Interviewer: The target is a PX domain-containing protein from Hemiptera: MSELCIPSYRLVQDSKPHYVYSVEVMNDCAQQRVEKRYSAFHSLHRELRKNFTTPAFPPKRVRCSQPKVLEQRRLGLERYLQTMMKFGPSRTQVLAFFRTSYNYRFSQK

The starting nanobody, numbered sequentially, is: QVQLVETGGGLVQPGGSLRLSCTASGFTSFGYFSTWYRQAPGKQRELVAVINSLKGSTNYTDSVRGRFTISRDNTKNMVYLQMNSLKPEDTAVYYCNVNVSDSWGQGTQVTVSS

Predicted starting complex, target first:
Amino acid sequence: MSELCIPSYRLVQDSKPHYVYSVEVMNDCAQQRVEKRYSAFHSLHRELRKNFTTPAFPPKRVRCSQPKVLEQRRLGLERYLQTMMKFGPSRTQVLAFFRTSYNYRFSQK
Amino acid sequence: QVQLVETGGGLVQPGGSLRLSCTASGFTSFGYFSTWYRQAPGKQRELVAVINSLKGSTNYTDSVRGRFTISRDNTKNMVYLQMNSLKPEDTAVYYCNVNVSDSWGQGTQVTVSS
């Protein structure tokens, strides 16, 4: 089985401030939390639409720093990816994008 | 840093029941998923059950569906696994995770044997 959600976003204060979205993703062997910015999700969407019918992808907005816009984007990205996770071939591509892998943390200090 | 402690394992006869508990202490990251994994000797770790702490929705691997129930107490930051109708194939070390933490506990041994 596999599951995905996007519980939150945060501001990254580097040389060019931007927002990242926290993705929780798991399969039968591994689980990960991965942070991605909007443009990374948009790149995934462009790849998926080459081979699959997709739901509507959250639009790019010029003023994306408002909390209401960020929350709408979070929910839209979550819904989009959960829909793409329902179909085996697109699920495989989504999981690969987040690099969900077996993690042998049980044997590490 | 989060610390996870699994308890409630033991030796039980086939058809028996056990309730596993998972206590998370320390700083936990924000997240929705909490899980139980298990690992039997010589086998890969497998996801057993998942709960979305916001929606309360659950999912299970097919071999335990209808026999195991995952639940969460948000007020105590605890996660449970109720295991009924236990089979020898359920023998494993059980590991929990809360909010997709990078840390893991020592696990709790479940042995189902006559």
């Amino acid at each position: 089985m596999s599951e995905l959600c996007i519980p939150s976003y945060r501001l990254v204060q580097d040389s060019k401030p931007h927002y990242v979205y926290s993705v929780e993703v798991m399969n039968d062997c591994a689980q990960q939390r991965v942070e991605k910015r909007y443009s990374a999700f948009h790149s995934l969407h462009r790849e998926l639409r080459k081979n699959f019918t997709t739901p509507a992808f959250p639009p790019k907005r010029v003023r994306c720093s408002q909390p209401k816009v960020l929350e709408q984007r979070r929910l839209g990205l979550e819904r989009y990816l959960q829909t793409m996770m329902k179909f085996g071939p697109s699920r495989t591509q989504v999981l690969a994008f987040f690099r969900t892998s077996y993690n042998y943390r049980f044997s590490q200090k | 840093q989060v610390q996870l402690v699994e308890t409630g394992g033991g030796l039980v006869q086939p058809g028996g029941s056990l309730r596993l508990s998972c206590t998370a202490s320390g700083f936990t990251s924000f997240g929705y998923f909490s899980t139980w994994y298990r690992q039997a000797p010589g086998k890969q770790r497998e996801l057993v059950a998942v709960i979305n702490s916001l929606k309360g929705s659950t999912n299970y691997t097919d071999s335990v569906r209808g026999r195991f129930t995952i639940s969460r107490d948000n007020t105590k930051n605890m996660v449970y696994l109720q295991m009924n109708s236990l089979k020898p194939e359920d023998t494993a070390v059980y590991y929990c995770n809360v909010n997709v933490s990078d840390s893991w506990g020592q696990g709790t041994q479940v042995t189902v044997s006559s």

Designer: All structures and outcomes here come from prediction, with no affinity measured.

Interviewer: What does Y32->D/F33->W/V50->I do to the nanobody?

Designer: The predicted effect is strongly negative, and no reliable pose emerges. In the starting design, CDR1 residue Y32 rests against target C5 and P7, its neighbor F33 spans target E3, L4, C5, E24 and M26, and V50 in CDR2 meets target E3 and M26. Any of the three mutations could disturb this shared surface.

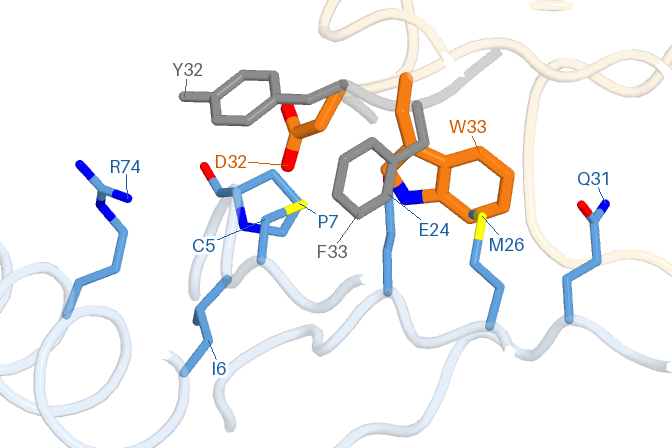
Y32->D/F33->W on the earlier pose near target C5, P7, E24 and M26, with old side chains gray, new ones orange and target residues blue. Throughout, dashed lines are the polar contacts of just the one model drawn; a bond that most other predictions lack is treated as absent in the text.

Interviewer: And Y32->G/N99->Y?

Designer: Predicted affinity is higher, making this the best design so far. Glycine gives up most contact at position 32, while Y99 in CDR3 lies against target R33, replacing a backbone hydrogen bond. Binder L54 gains target P7, and binder F30 loses its contacts. Flexible glycine may let CDR1 settle differently, but neither mutation can take sole credit.

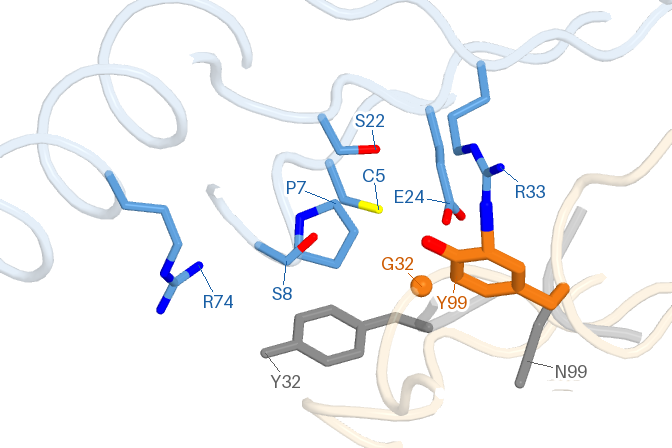
Y32->G/N99->Y with target C5, P7, E24 and R33.

Interviewer: Building on that, what about N52->D/S103->R?

Designer: It is computed to be highly unfavorable, with no dependable pose. N52 in CDR2 only grazes target C5, and S103 in CDR3 has no steady contact. Both mutations add charge, but those sparse contacts don't explain the result.

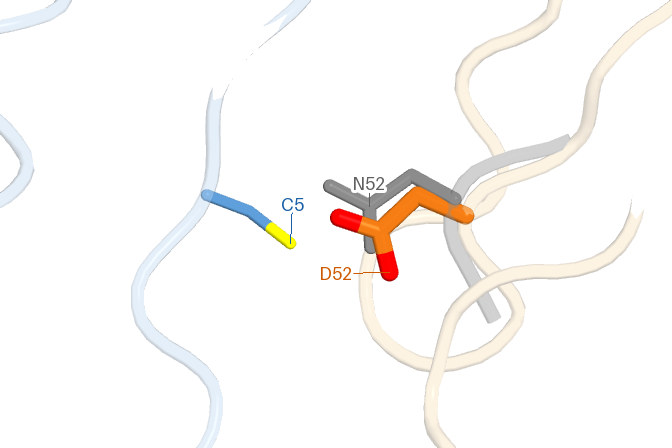
N52->D on the earlier pose, beside target C5.

Interviewer: How does L54->R/N59->K in CDR2 fare?

Designer: Predicted affinity is much lower, and the binder's placement is uncertain. L54 offers a nonpolar contact to target P7, while N59 touches target M1 and hydrogen-bonds to target E3. Lysine might seem suited to that glutamate, but long, charged side chains may fit these sites poorly.

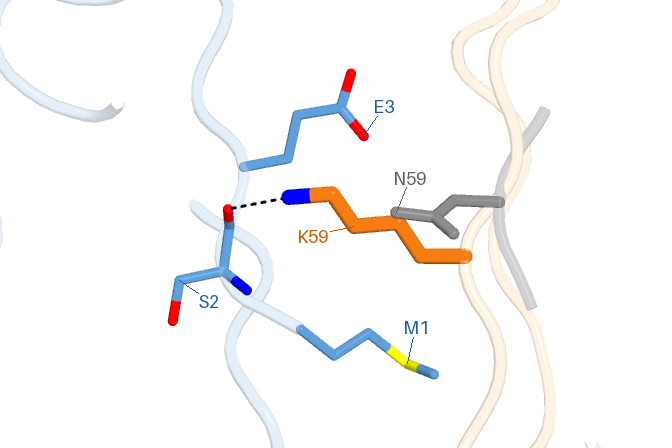
N59->K near target M1, S2 and E3.

Interviewer: What happens with S29->D/G32->Y/Y99->G?

Designer: The predicted effect is large and negative. D29 in CDR1 gains a salt bridge to target R33, and Y32 regains target P7 and E24. However, G99 loses the tyrosine's contact with that arginine, binder F33 loses its backbone bond to target E24, and binder T35 loses target M26 and Q31. The new charge pair apparently cannot compensate.

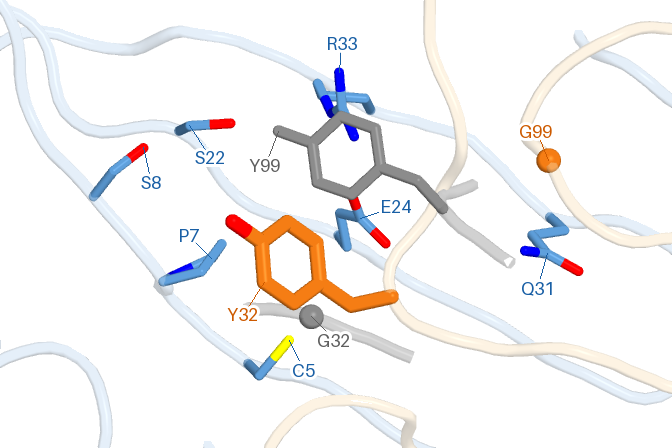
G32->Y/Y99->G with target P7, E24, Q31 and R33.

Interviewer: And F33->W alone?

Designer: That is computed to be very unfavorable, leaving no trustworthy pose. Phenylalanine covers target L4, C5 and M26, reaches E3, and bonds through its backbone to target E24. Tryptophan is also aromatic, but probably too bulky for this spot.

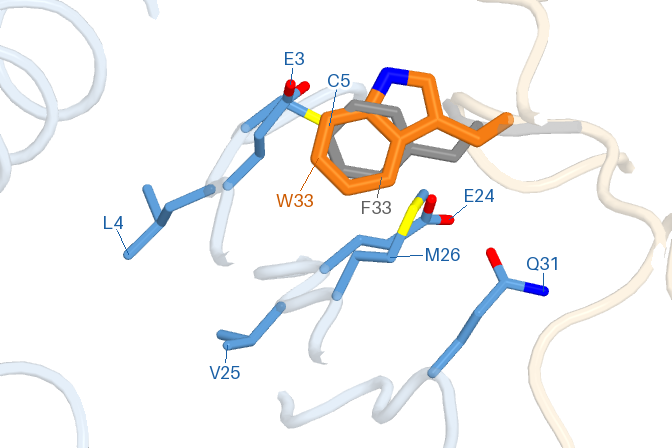
F33->W among target E3, L4, C5, E24 and M26.

Interviewer: What about G32->M/V50->I/N59->G?

Designer: Predicted affinity is far lower, and the model finds no convincing arrangement. Positions 32 and 50 grow, possibly crowding target C5 and M26, while glycine removes the side chain that bonds to target E3. Their effects can't be separated.

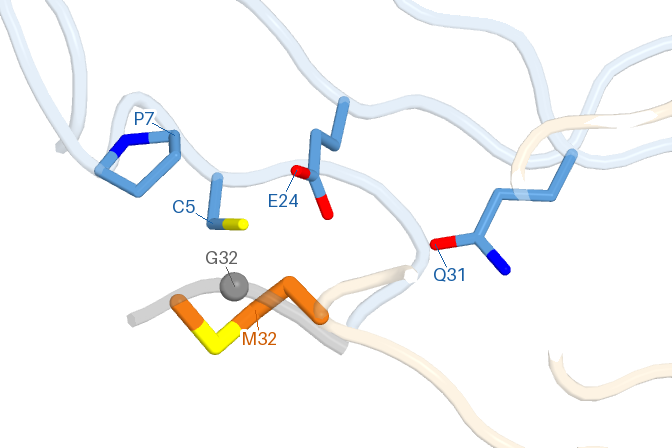
G32->M near target C5, P7 and E24.

Interviewer: How about F33->H/N52->Q/D102->Y?

Designer: The predicted effect is sharply negative, with the pose unresolved. N52 and CDR3 residue D102 only brush target C5 and F106, respectively. F33 has much more to lose, so a smaller, more polar ring there is a plausible cause.

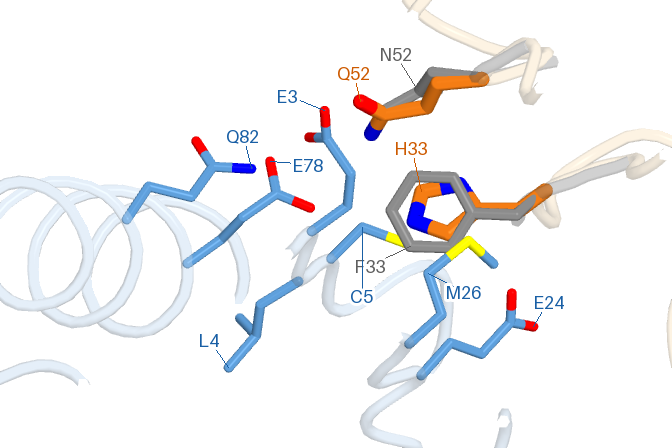
F33->H/N52->Q on the earlier pose, near target C5, E24, M26 and Q82.

Interviewer: What does T35->N do in CDR1?

Designer: It is computed to be strongly unfavorable and yields no reliable pose. Threonine contacts target M26 and hydrogen-bonds to target Q31. Asparagine can hydrogen-bond too, but lacks the branched shape and methyl group that probably suit the methionine.

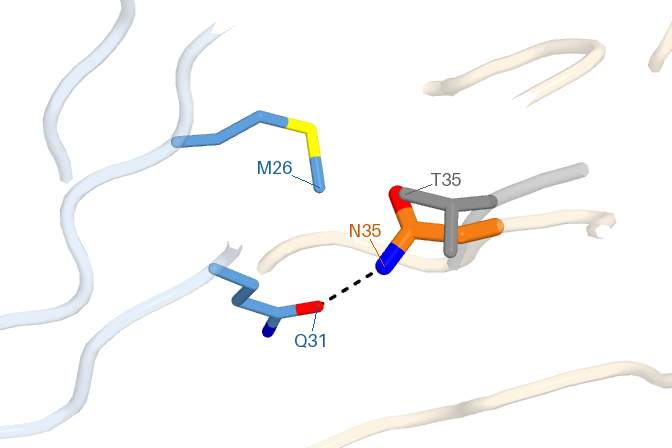
T35->N beside target M26 and Q31.

Interviewer: And V100->I in CDR3?

Designer: Predicted affinity is higher, so this becomes the best design so far. Both residues sit against target E24, Q31 and Q32. The extra carbon may fill the space better, though the contacts show no new partner.

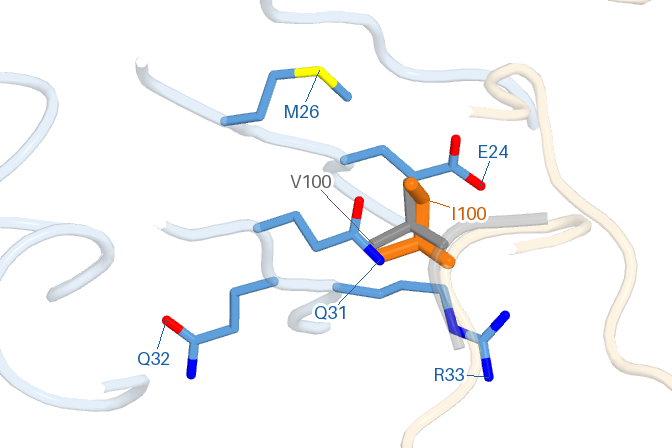
V100->I with target E24, Q31, Q32 and R33.

Interviewer: From there, what about N52->I/I100->V?

Designer: The predicted effect is negative. I52 only skims target E3, C5 and Q82. V100 adds target R33, but binder F33 loses its backbone bond to target E24, binder Y37 loses target Q31, and binder K55 loses its salt bridge to target E78. Undoing the preceding gain may account for some of the drop.

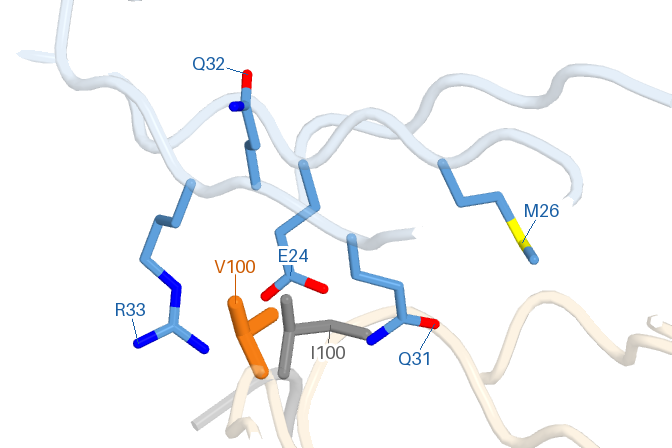
I100->V with target E24, Q31, Q32 and R33.

Interviewer: How does F33->E/L54->I turn out?

Designer: Predicted affinity is much lower, without a credible pose. Glutamate would put negative charge near target E3 and E24 and remove the ring covering target M26. That seems likelier to matter than reshaping the leucine beside target P7, though neither is isolated.

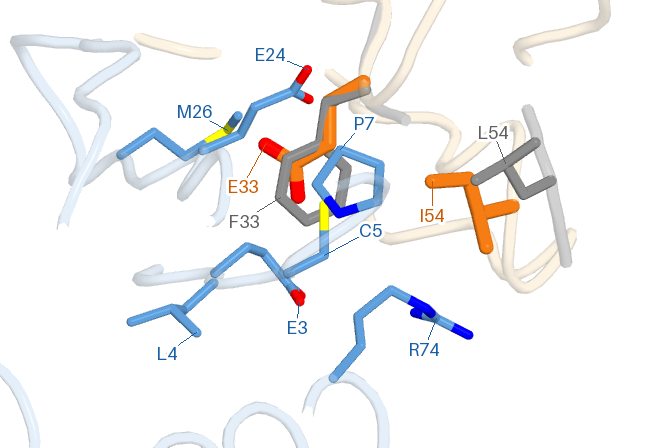
F33->E/L54->I on the earlier pose, near target E3, P7, E24 and M26.

Interviewer: And Y99->W?

Designer: It is computed to be very unfavorable. Y99 by now only grazes target E24 and R33, and tryptophan keeps just a faint touch on the arginine. Binder K55 gains a hydrogen bond to target Q82, so the contacts leave this large drop unexplained.

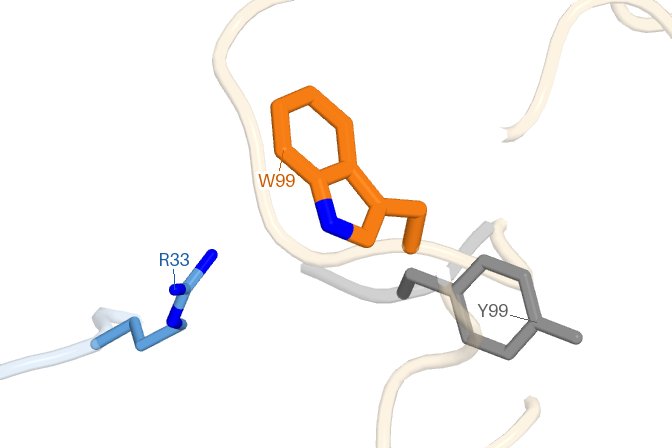
Y99->W beside target R33.

Interviewer: What about Y99->N/I100->V/S101->Y, all in CDR3?

Designer: The predicted effect is positive, and this is now the best design so far. N99 and V100 both form backbone hydrogen bonds to target R33, which lies in a strand. These may outweigh binder G32 losing its backbone bond to target E24 and binder L54 leaving target P7. Y101, like serine, hardly reaches target Q31, so its contribution is unclear.

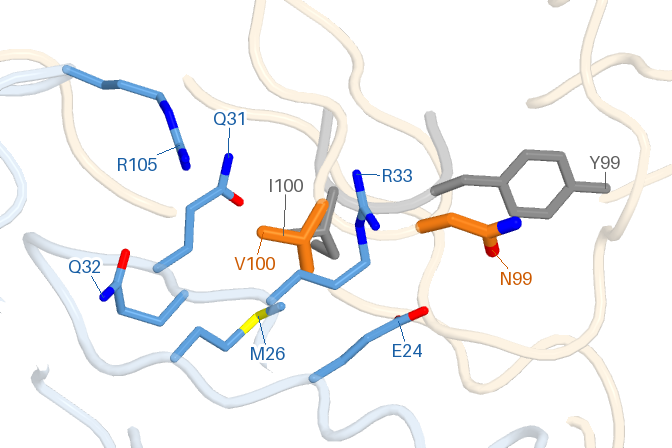
Y99->N/I100->V with target E24, Q31, Q32 and R33.

Interviewer: On that background, what does F33->L/V50->N/N99->A do?

Designer: Predicted affinity is far lower, and no pose is dependable. Leucine removes the ring and asparagine adds polarity, both beside target M26, which could weaken the nonpolar center. Alanine could in principle keep position 99's backbone bond.

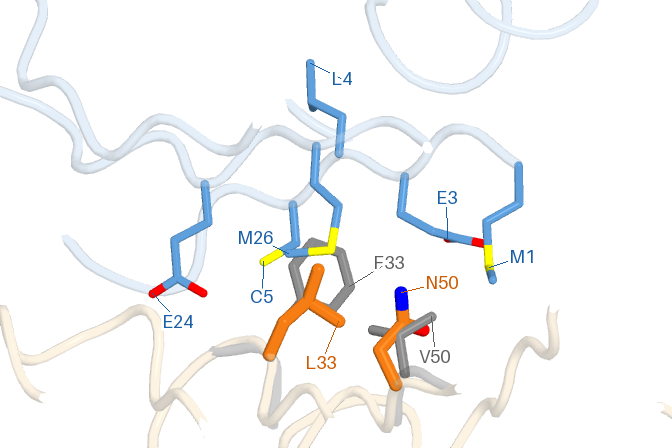
F33->L/V50->N on the earlier pose, near target E3, C5 and M26.

Interviewer: And N99->Y by itself?

Designer: That is computed to be highly unfavorable. The backbone bond to target R33 survives, so the contacts don't explain it. Tyrosine here was part of an earlier improvement, which suggests its value depends on its neighbors or that Y32->G supplied that gain.

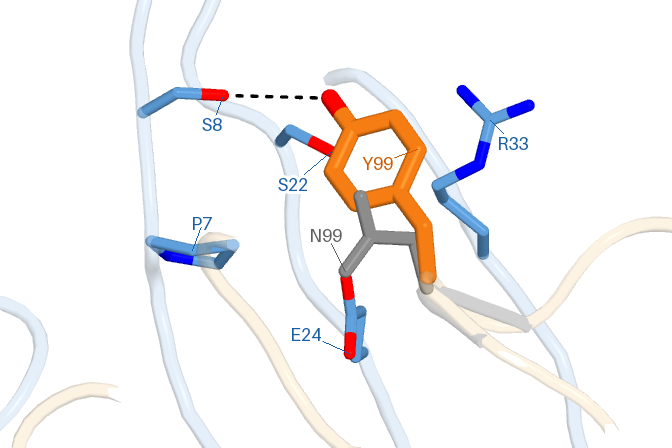
N99->Y near target P7, E24 and R33.

Interviewer: What about pairing them as F30->E/N99->Y?

Designer: The predicted effect is again strongly negative. E30 in CDR1 makes faint contact with target P7, S8 and R33, where phenylalanine had nothing steady. Binder positions 99 and 100 both lose their backbone bonds to target R33. Hydrogen bonds regained by binder G32 and T35 apparently don't make up for that.

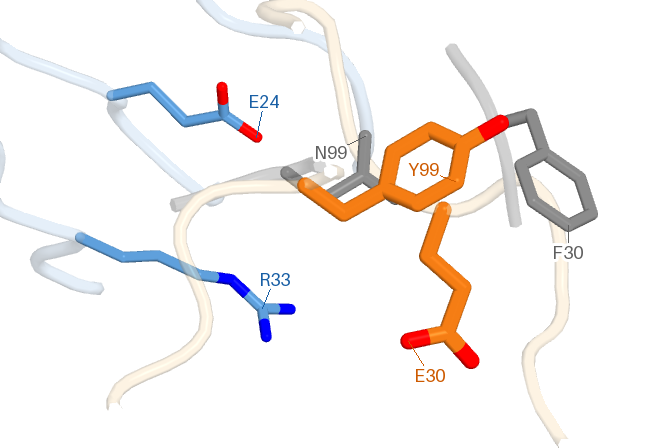
F30->E/N99->Y with target E24 and R33.

Interviewer: And G32->N/F33->L/K55->L?

Designer: Predicted affinity is much lower, with no settled pose. The mutations add a side chain near target C5 and P7, remove the central ring, and eliminate the charge that pairs CDR2 with target E78. Any could contribute.

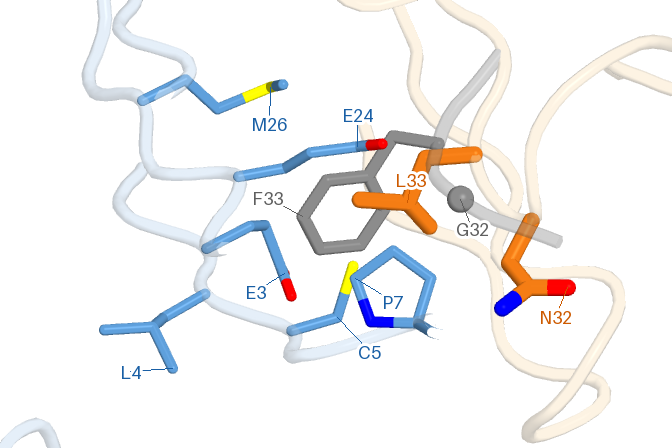
G32->N/F33->L on the earlier pose, near target C5, P7, E24 and M26.

Interviewer: Which design comes out best overall?

Designer: The one from Y99->N/I100->V/S101->Y, which differs from the start only by Y32->G/S101->Y. Its predicted affinity is far higher than the starting design's, and its modelled interface is confident: QVQLVETGGGLVQPGGSLRLSCTASGFTSFGGFSTWYRQAPGKQRELVAVINSLKGSTNYTDSVRGRFTISRDNTKNMVYLQMNSLKPEDTAVYYCNVNVYDSWGQGTQVTVSS

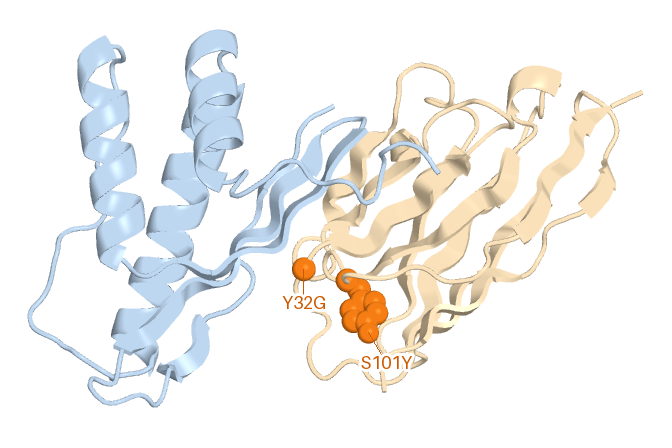
The final complex, with the target pale blue, the binder pale orange and side chains that differ from the start as orange spheres.

Interviewer: What does this target want from a binder?

Designer: The predictions favor nonpolar cover around target M26, supplied by binder F33, T35, L47 and V50. Position 33 favors phenylalanine and position 35 threonine: W33 and N35 each fare poorly alone, as does every combination replacing F33.

Around that center, binder N59 hydrogen-bonds to target E3, and binder K55 pairs with target E78. Framework residues Y37 and W104 meet target Q31 and, with R45, target F106. Backbone bonds join binder F33 to target E24, binder L47 to target D28, and binder N99 and V100 to target R33.

The predictions also favor glycine at 32, a branched nonpolar residue at 100 and tyrosine at 101, although G32 and Y101 are never isolated. They disfavor tryptophan at 99, and tyrosine there in the final loop. Added charges also call for caution, since every design introducing one has much lower predicted affinity, though always alongside other mutations.